# Mutants of a minibinder against a cupin domain-containing protein

The target is a cupin domain-containing protein.

Target sequence: MEAQDLNIAHHFGGGVYAKETHVKAGQVLVQHKHEHAHLSVLACGTVEVLVGGARSIVAGPACLTIEAGKHHGIRALTDVVWYCIHSTDCTDPQEVDEVLIADGTDAGEMQAIARGLA

Starting binder, our first template: RTYVFNVSSDEDVVKVIEMIKELPEKEKNISVLVMFESLELFDKFMDLFDIYLGDSNIDLEIIIKN

The two are predicted to dock like this:
């Protein structure tokens, strides 16, 4: 599969990486935890956000900080465009996740997030 | 590099786990997006992922279509 797909676009500039994700109304996105805190931008649409057990509803345009080391998820209440913003010197979409992702996947945590949002 | 898989049946759950297991080991992290038609399929997938891929360096990202 290629670095660009229908749901995800990668943007690099000025020492910043932005991962653009499109989520259709009714769909749930669950994301892997990251080594460092990062910003997420809800460019348009409305989401229910679940991070570390904390739940909120956010309407875009909005900017959120996601804490390091926490799996997180959103439920799209409308069609949404969601960005995850990271400071990194990496400019290669094939390597960037390597420097951003915290070790380990917690299947139970990801399942709990999805269940909480579904 | 991001690998994208679609899971729409119980058969797909097993196939995608097998395909992920066969991805090149030379990369430190492998980014995978898996899209599920239902929460039930996602739960089944995660149970198998934990068993067969729990020790891996995979960046797993999930969309559940419902």
């Amino acid at each position: 599969m290629e670095a660009q797909d229908l749901n995800i676009a990668h943007h690099f500039g000025g020492g910043v990486y932005a991962k653009e994700t499109h989520v259709k109304a009714g769909q749930v996105l669950v994301q892997h935890k990251h080594e460092h805190a990062h910003l997420s931008v809800l460019a348009c649409g409305t989401v229910e956000v679940l991070v570390g057990g904390a739940r909120s509803i956010v309407a875009g345009p909005a900017c959120l900080t996601i804490e390091a080391g926490k799996h997180h998820g959103i439920r799209a209440l409308t069609d949404v465009v969601w960005y995850c913003i990271h400071s990194t010197d990496c400019t290669d979409p094939q390597e960037v996740d390597e420097v951003l992702i915290a070790d380990g996947t917690d299947a139970g945590e990801m399942q709990a997030i999805a269940r909480g949002l579904a | 590099r991001t690998y994208v898989f679609n899971v729409s049946s119980d058969e797909d759950v097993v196939k995608v786990i097998e395909m992920i297991k066969e991805l090149p080991e030379k990369e430190k992290n492998i980014s995978v997006l898996v899209m599920f038609e239902s929460l039930e399929l996602f739960d089944k997938f995660m149970d198998l992922f934990d068993i067969y891929l729990g020790d891996s360096n995979i960046d797993l990202e999930i969309i559940i279509k419902n």

All structures and effects on binding here are computed predictions, not measurements.

## 1. Met46Leu and Ile63Thr

Problem: Assess whether Met46Leu with Ile63Thr damages binding to the target.

Solution: It does; predicted binding suffers, and the template stays. In the binder's second helix, Leu46 still touches target Ala107 and Gln111 but loses methionine's contact with Met110. In its third strand, residue 63 shifts from target Gln27 to Leu29. Binder Asp47 also loses its hydrogen bond to target Gln111. Poorer packing may be the cause, but neither mutation can be blamed alone.

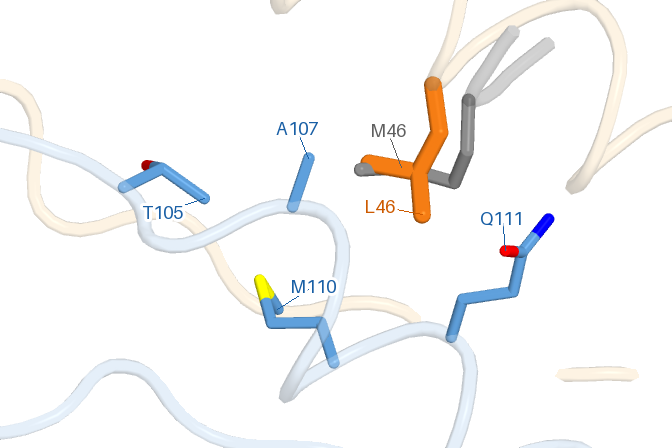
Met46Leu near target Ala107, Met110 and Gln111, with the old side chain gray, the new one orange and target residues blue. Only one of the repeated predictions is pictured each time, with dashes for its possible hydrogen bonds; only those that persist from model to model count as bonds in the text.

## 2. Ile63Leu

Problem: So if I introduce Ile63Leu, does binding go down?

Solution: No, it is predicted to go up, and this mutant becomes the template. The side chain leaves the target's polar Gln27 for its nonpolar Leu29, while binder Leu39 gains contact with target Ala118. Threonine reaches Leu29 too, but leucine probably makes a better hydrophobic partner.

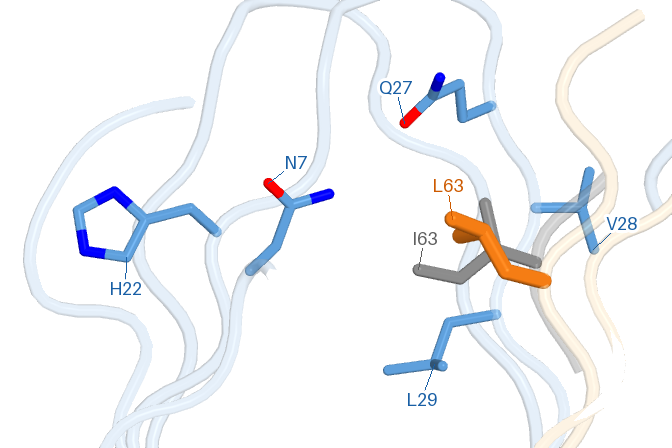
Ile63Leu beside target Gln27, Val28 and Leu29.

## 3. Glu61Asp

Problem: Is binding to the target worse or better with Glu61Asp?

Solution: Worse, by prediction, so we keep the template. On the third strand, Glu61 forms a salt bridge with target Lys19, lies against Leu29 and hydrogen-bonds to Gln31. Aspartate keeps the bridge and bonds to the target's His32 backbone, but gives up the Leu29 contact and the Gln31 bond. Since the charge is the same, the shorter reach likely matters.

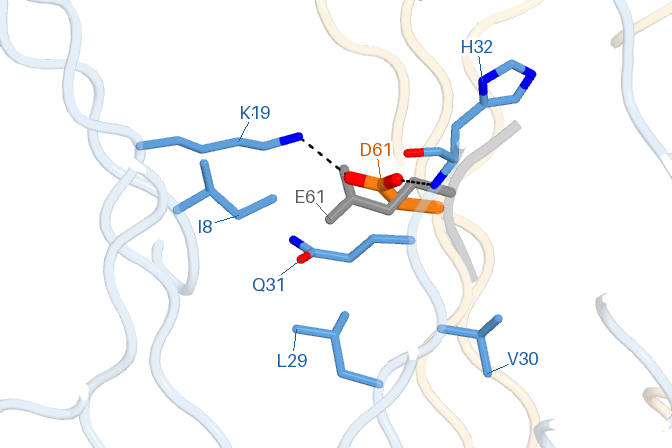
Glu61Asp among target Lys19, Leu29, Gln31 and His32.

## 4. Met35Lys and Asp59Gly

Problem: Would you expect the mutant with Met35Lys and Asp59Gly to keep, gain or lose binding?

Solution: It is expected to gain a great deal, and both mutations enter the template. Asp59, on the third strand, sits near target Asp97, so glycine plausibly relieves a repulsion between negative charges. New hydrogen bonds join binder Asn29 to the target's Ile101 backbone, and the binder's Leu60 backbone to target Thr105. On the second strand, Lys35 grazes target Asn7, where methionine has no lasting contact. We cannot divide the credit between the mutations.

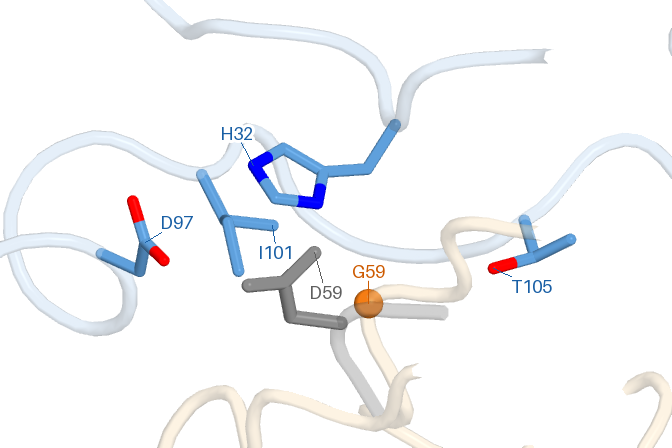
Asp59Gly with target His32, Asp97, Ile101 and Thr105.

## 5. Asn29Ala and Ile62Ala

Problem: Tell me whether the mutant with Asn29Ala and Ile62Ala gains or loses affinity.

Solution: It loses predicted affinity and is set aside. In a binder loop, Ala29 still touches target Ile101 but lacks asparagine's hydrogen bond to its backbone. On the third strand, Ala62 keeps the backbone pairing with target Val30, yet its methyl group no longer reaches Val30 or Met110. Either loss could explain the drop.

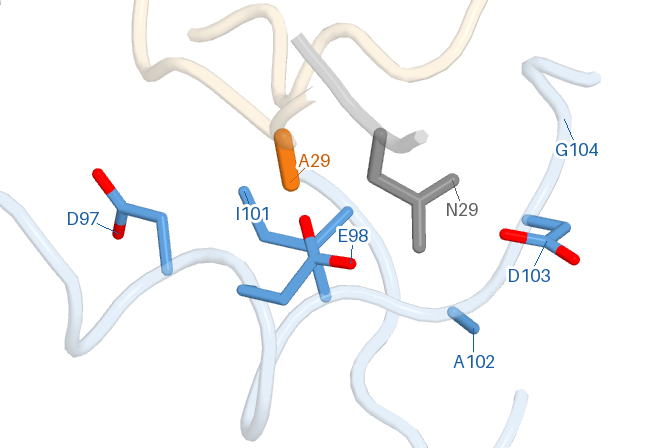
Asn29Ala near target Asp97, Glu98 and Ile101.

## 6. Lys35Ile and Glu61Pro

Problem: Assess whether Lys35Ile with Glu61Pro damages binding.

Solution: It does; modelled binding suffers badly, and the template stands. Ile35 gives up a faint contact with target Asn7. Pro61 merely brushes target Val30, losing the Lys19 salt bridge, the Gln31 hydrogen bond and the surrounding packing. Proline also fits poorly in strands, making it the likelier culprit, though it is not tested alone.

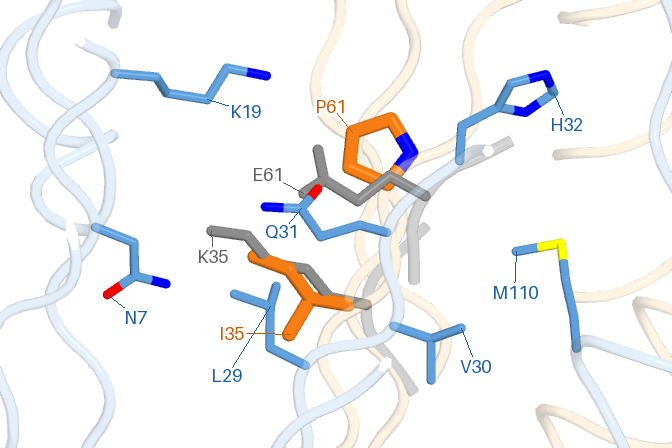
Glu61Pro and Lys35Ile with target Asn7, Lys19, Val30 and Gln31.

## 7. Glu61Asp and Lys65Asn

Problem: So if I introduce Glu61Asp together with Lys65Asn, does binding go down?

Solution: Yes, computed binding drops, so neither is kept. Near the binder's end, Asn65 hydrogen-bonds to target Gln27, which lysine only skims. Asp61 bonds to target His32 but again loses the Leu29 contact and the Gln31 bond. The new bonds apparently cannot make up for the shortened side chain.

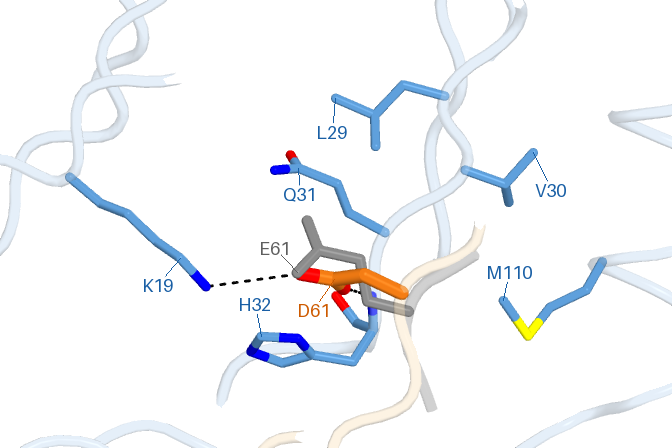
Glu61Asp beside target Lys19, Leu29, Gln31 and His32.

## 8. Ile62Met

Problem: Is binding worse or better with Ile62Met?

Solution: Far worse in the prediction; the template keeps isoleucine. Both residues pair with the backbone of target Val30 and rest against Val30 and Met110, so their contacts don't explain the drop. Elsewhere, binder Asn29 and Leu60 lose hydrogen bonds to target Ile101 and Thr105, respectively. Perhaps the longer, unbranched side chain disturbs how the strand sits.

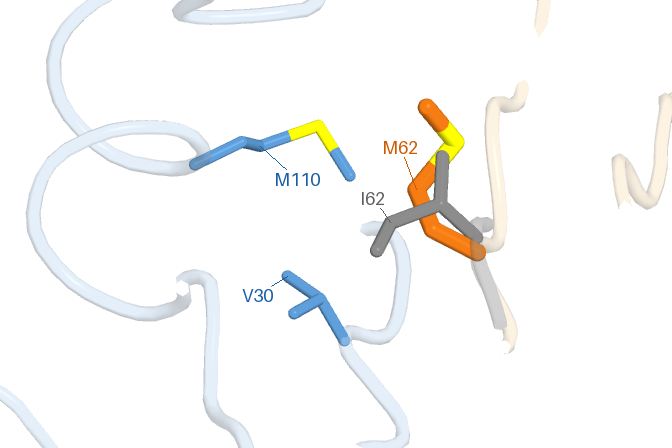
Ile62Met against target Val30 and Met110.

## 9. Asp43Glu

Problem: I would like to hear whether the Asp43Glu mutant should keep, gain or lose binding.

Solution: It is expected to keep it, and the template is unchanged. From the second helix, either acid forms a salt bridge with target Arg115. Glutamate adds packing on Arg115 and a hydrogen bond to target Gln111 without clear benefit, suggesting that aspartate already reaches far enough.

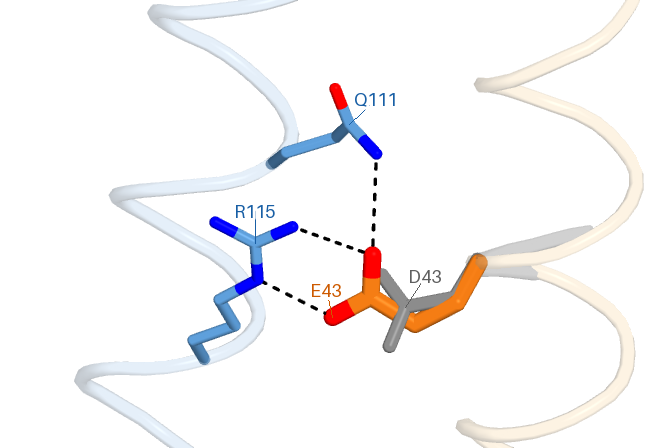
Asp43Glu with target Gln111 and Arg115.

## 10. Leu60Ile

Problem: Tell me whether the Leu60Ile mutant gains or loses affinity.

Solution: It loses modelled affinity, so leucine stays. Both third-strand residues nestle against target Thr105 and Met110, with a backbone hydrogen bond to Thr105. The contacts leave the loss unexplained, though branching nearer the backbone may fit this spot less well.

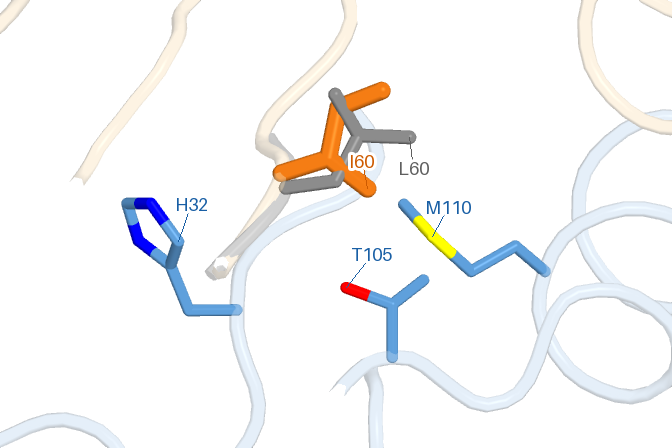
Leu60Ile near target His32, Thr105 and Met110.

## 11. Phe42His and Ile62Val

Problem: Assess whether Phe42His with Ile62Val damages binding.

Solution: It doesn't; predicted binding improves, and this mutant is the new template. On the second helix, Phe42 presses against target Met110, Gln111 and Ala114, which histidine touches only lightly. Val62 retains isoleucine's contacts with target Val30 and Met110, and binder Leu39 picks up target Arg115. Slightly smaller side chains may let the surfaces settle together, but neither mutation's effect is isolated.

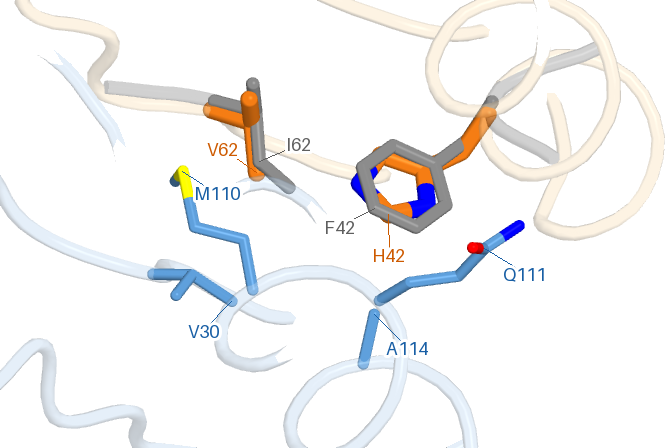
Ile62Val and Phe42His with target Val30, Met110, Gln111 and Ala114.

## 12. Glu61Asp

Problem: So if I introduce Glu61Asp into this template, does binding go down?

Solution: Yes, it is predicted to drop, and glutamate stays. The salt bridge to target Lys19 survives and hydrogen bonds to His32 form, but the Leu29 contact and Gln31 bond vanish once more. The repetition supports the idea that this position needs length as well as charge.

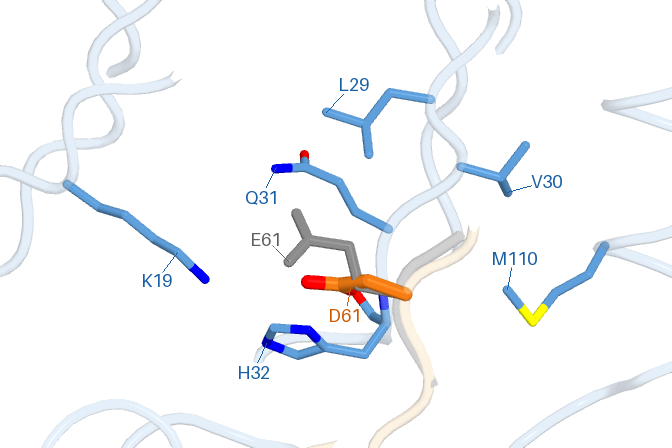
Glu61Asp facing target Lys19, Leu29, Gln31 and His32.

## 13. His42Arg

Problem: Is binding worse or better with His42Arg?

Solution: Much worse, as computed, so we keep histidine. His42 lies lightly against target Met110, Gln111 and Ala114, whereas the arginine mutant cannot be placed reliably, leaving no contacts to compare. A long, charged side chain may be hard to accommodate on this largely nonpolar patch.

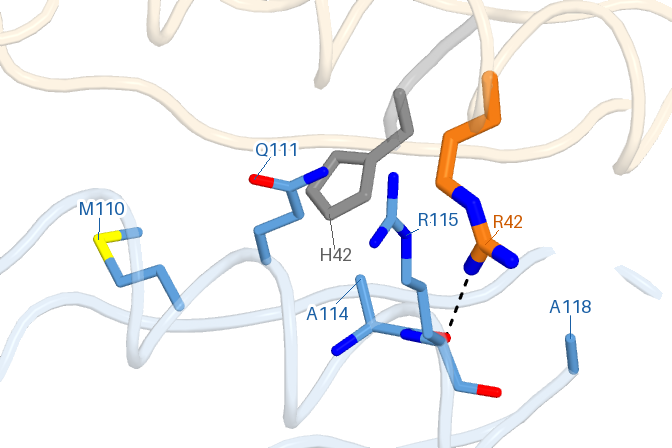
His42Arg near target Met110, Gln111, Ala114 and Arg115.

## 14. Asn29Glu

Problem: Would you expect the Asn29Glu mutant to keep, gain or lose binding?

Solution: It is predicted to keep it; the template remains as it is. Asparagine hydrogen-bonds to the target backbone at Ile101 and Gly104, and glutamate at Asp103 and Gly104. Both touch Ile101, so one polar arrangement seems to substitute for the other.

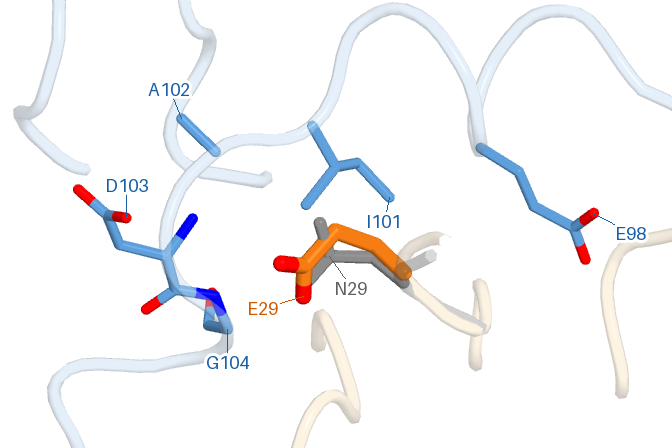
Asn29Glu beside target Ile101, Asp103 and Gly104.

## 15. Lys65Arg

Problem: Tell me whether the Lys65Arg mutant gains or loses affinity.

Solution: Neither; computed affinity is about the same, and lysine stays. Both positively charged side chains just brush target Gly26 and Gln27, so the swap probably changes little that the target senses.

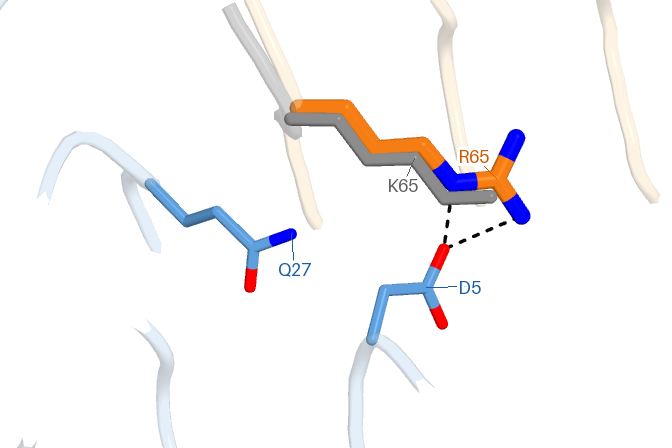
Lys65Arg with target Asp5 and Gln27.

## 16. Arg1Tyr

Problem: Assess whether Arg1Tyr damages binding.

Solution: It does; predicted binding suffers, and arginine is retained. At the binder's tip, Arg1 makes backbone hydrogen bonds to target Gln94 and Glu98. Tyrosine instead lies against target Ile8, Lys19 and His32, its backbone bonding to Asp97. Binder Glu61 loses its hydrogen bond to target Gln31, suggesting that the ring intrudes on that site.

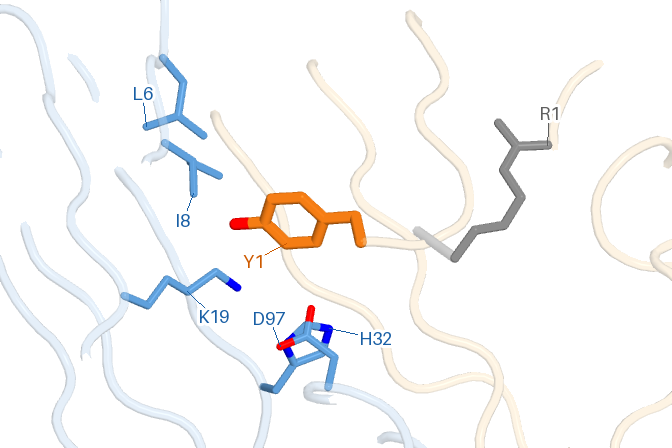
Arg1Tyr, with the old binder laid onto the new pose, near target Ile8, Lys19, His32 and Asp97.

## What this target wants from a binder

The best design is mutant 11, carrying Met35Lys, Phe42His, Asp59Gly, Ile62Val and Ile63Leu. It is predicted to bind far better than the start.

Its sequence: RTYVFNVSSDEDVVKVIEMIKELPEKEKNISVLVKFESLELHDKFMDLFDIYLGDSNIGLEVLIKN

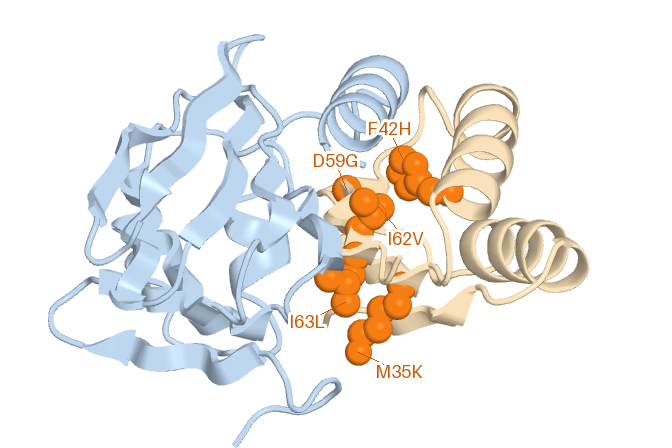
The whole final complex, with the target pale blue, the binder pale orange and side chains that differ from the start as orange spheres.

The predictions favor a binder whose third strand pairs, through residues 62 and 64, with the backbone of target Val30 and Val28. Along that strand they prefer leucine at 60 and 63, a compact branched residue such as valine or isoleucine at 62, and glutamate at 61 to reach target Lys19, Leu29 and Gln31 together. Gly59 and Lys35 are favored as a pair: one removes an acid near target Asp97, and the other forms a salt bridge with target Asp5 in the final complex.

The binder's second helix covers the target from Ala107 to Ala118, using nonpolar Leu39 and Met46, a ring at 42 and either acid at 43. Position 29 accepts asparagine or glutamate, and 65 lysine or arginine.

The predictions argue most strongly against arginine at 42, methionine at 62 and probably proline at 61. They also disfavor aspartate at 61, isoleucine at 60, tyrosine at 1, and trimming 29 and 62 together to alanine.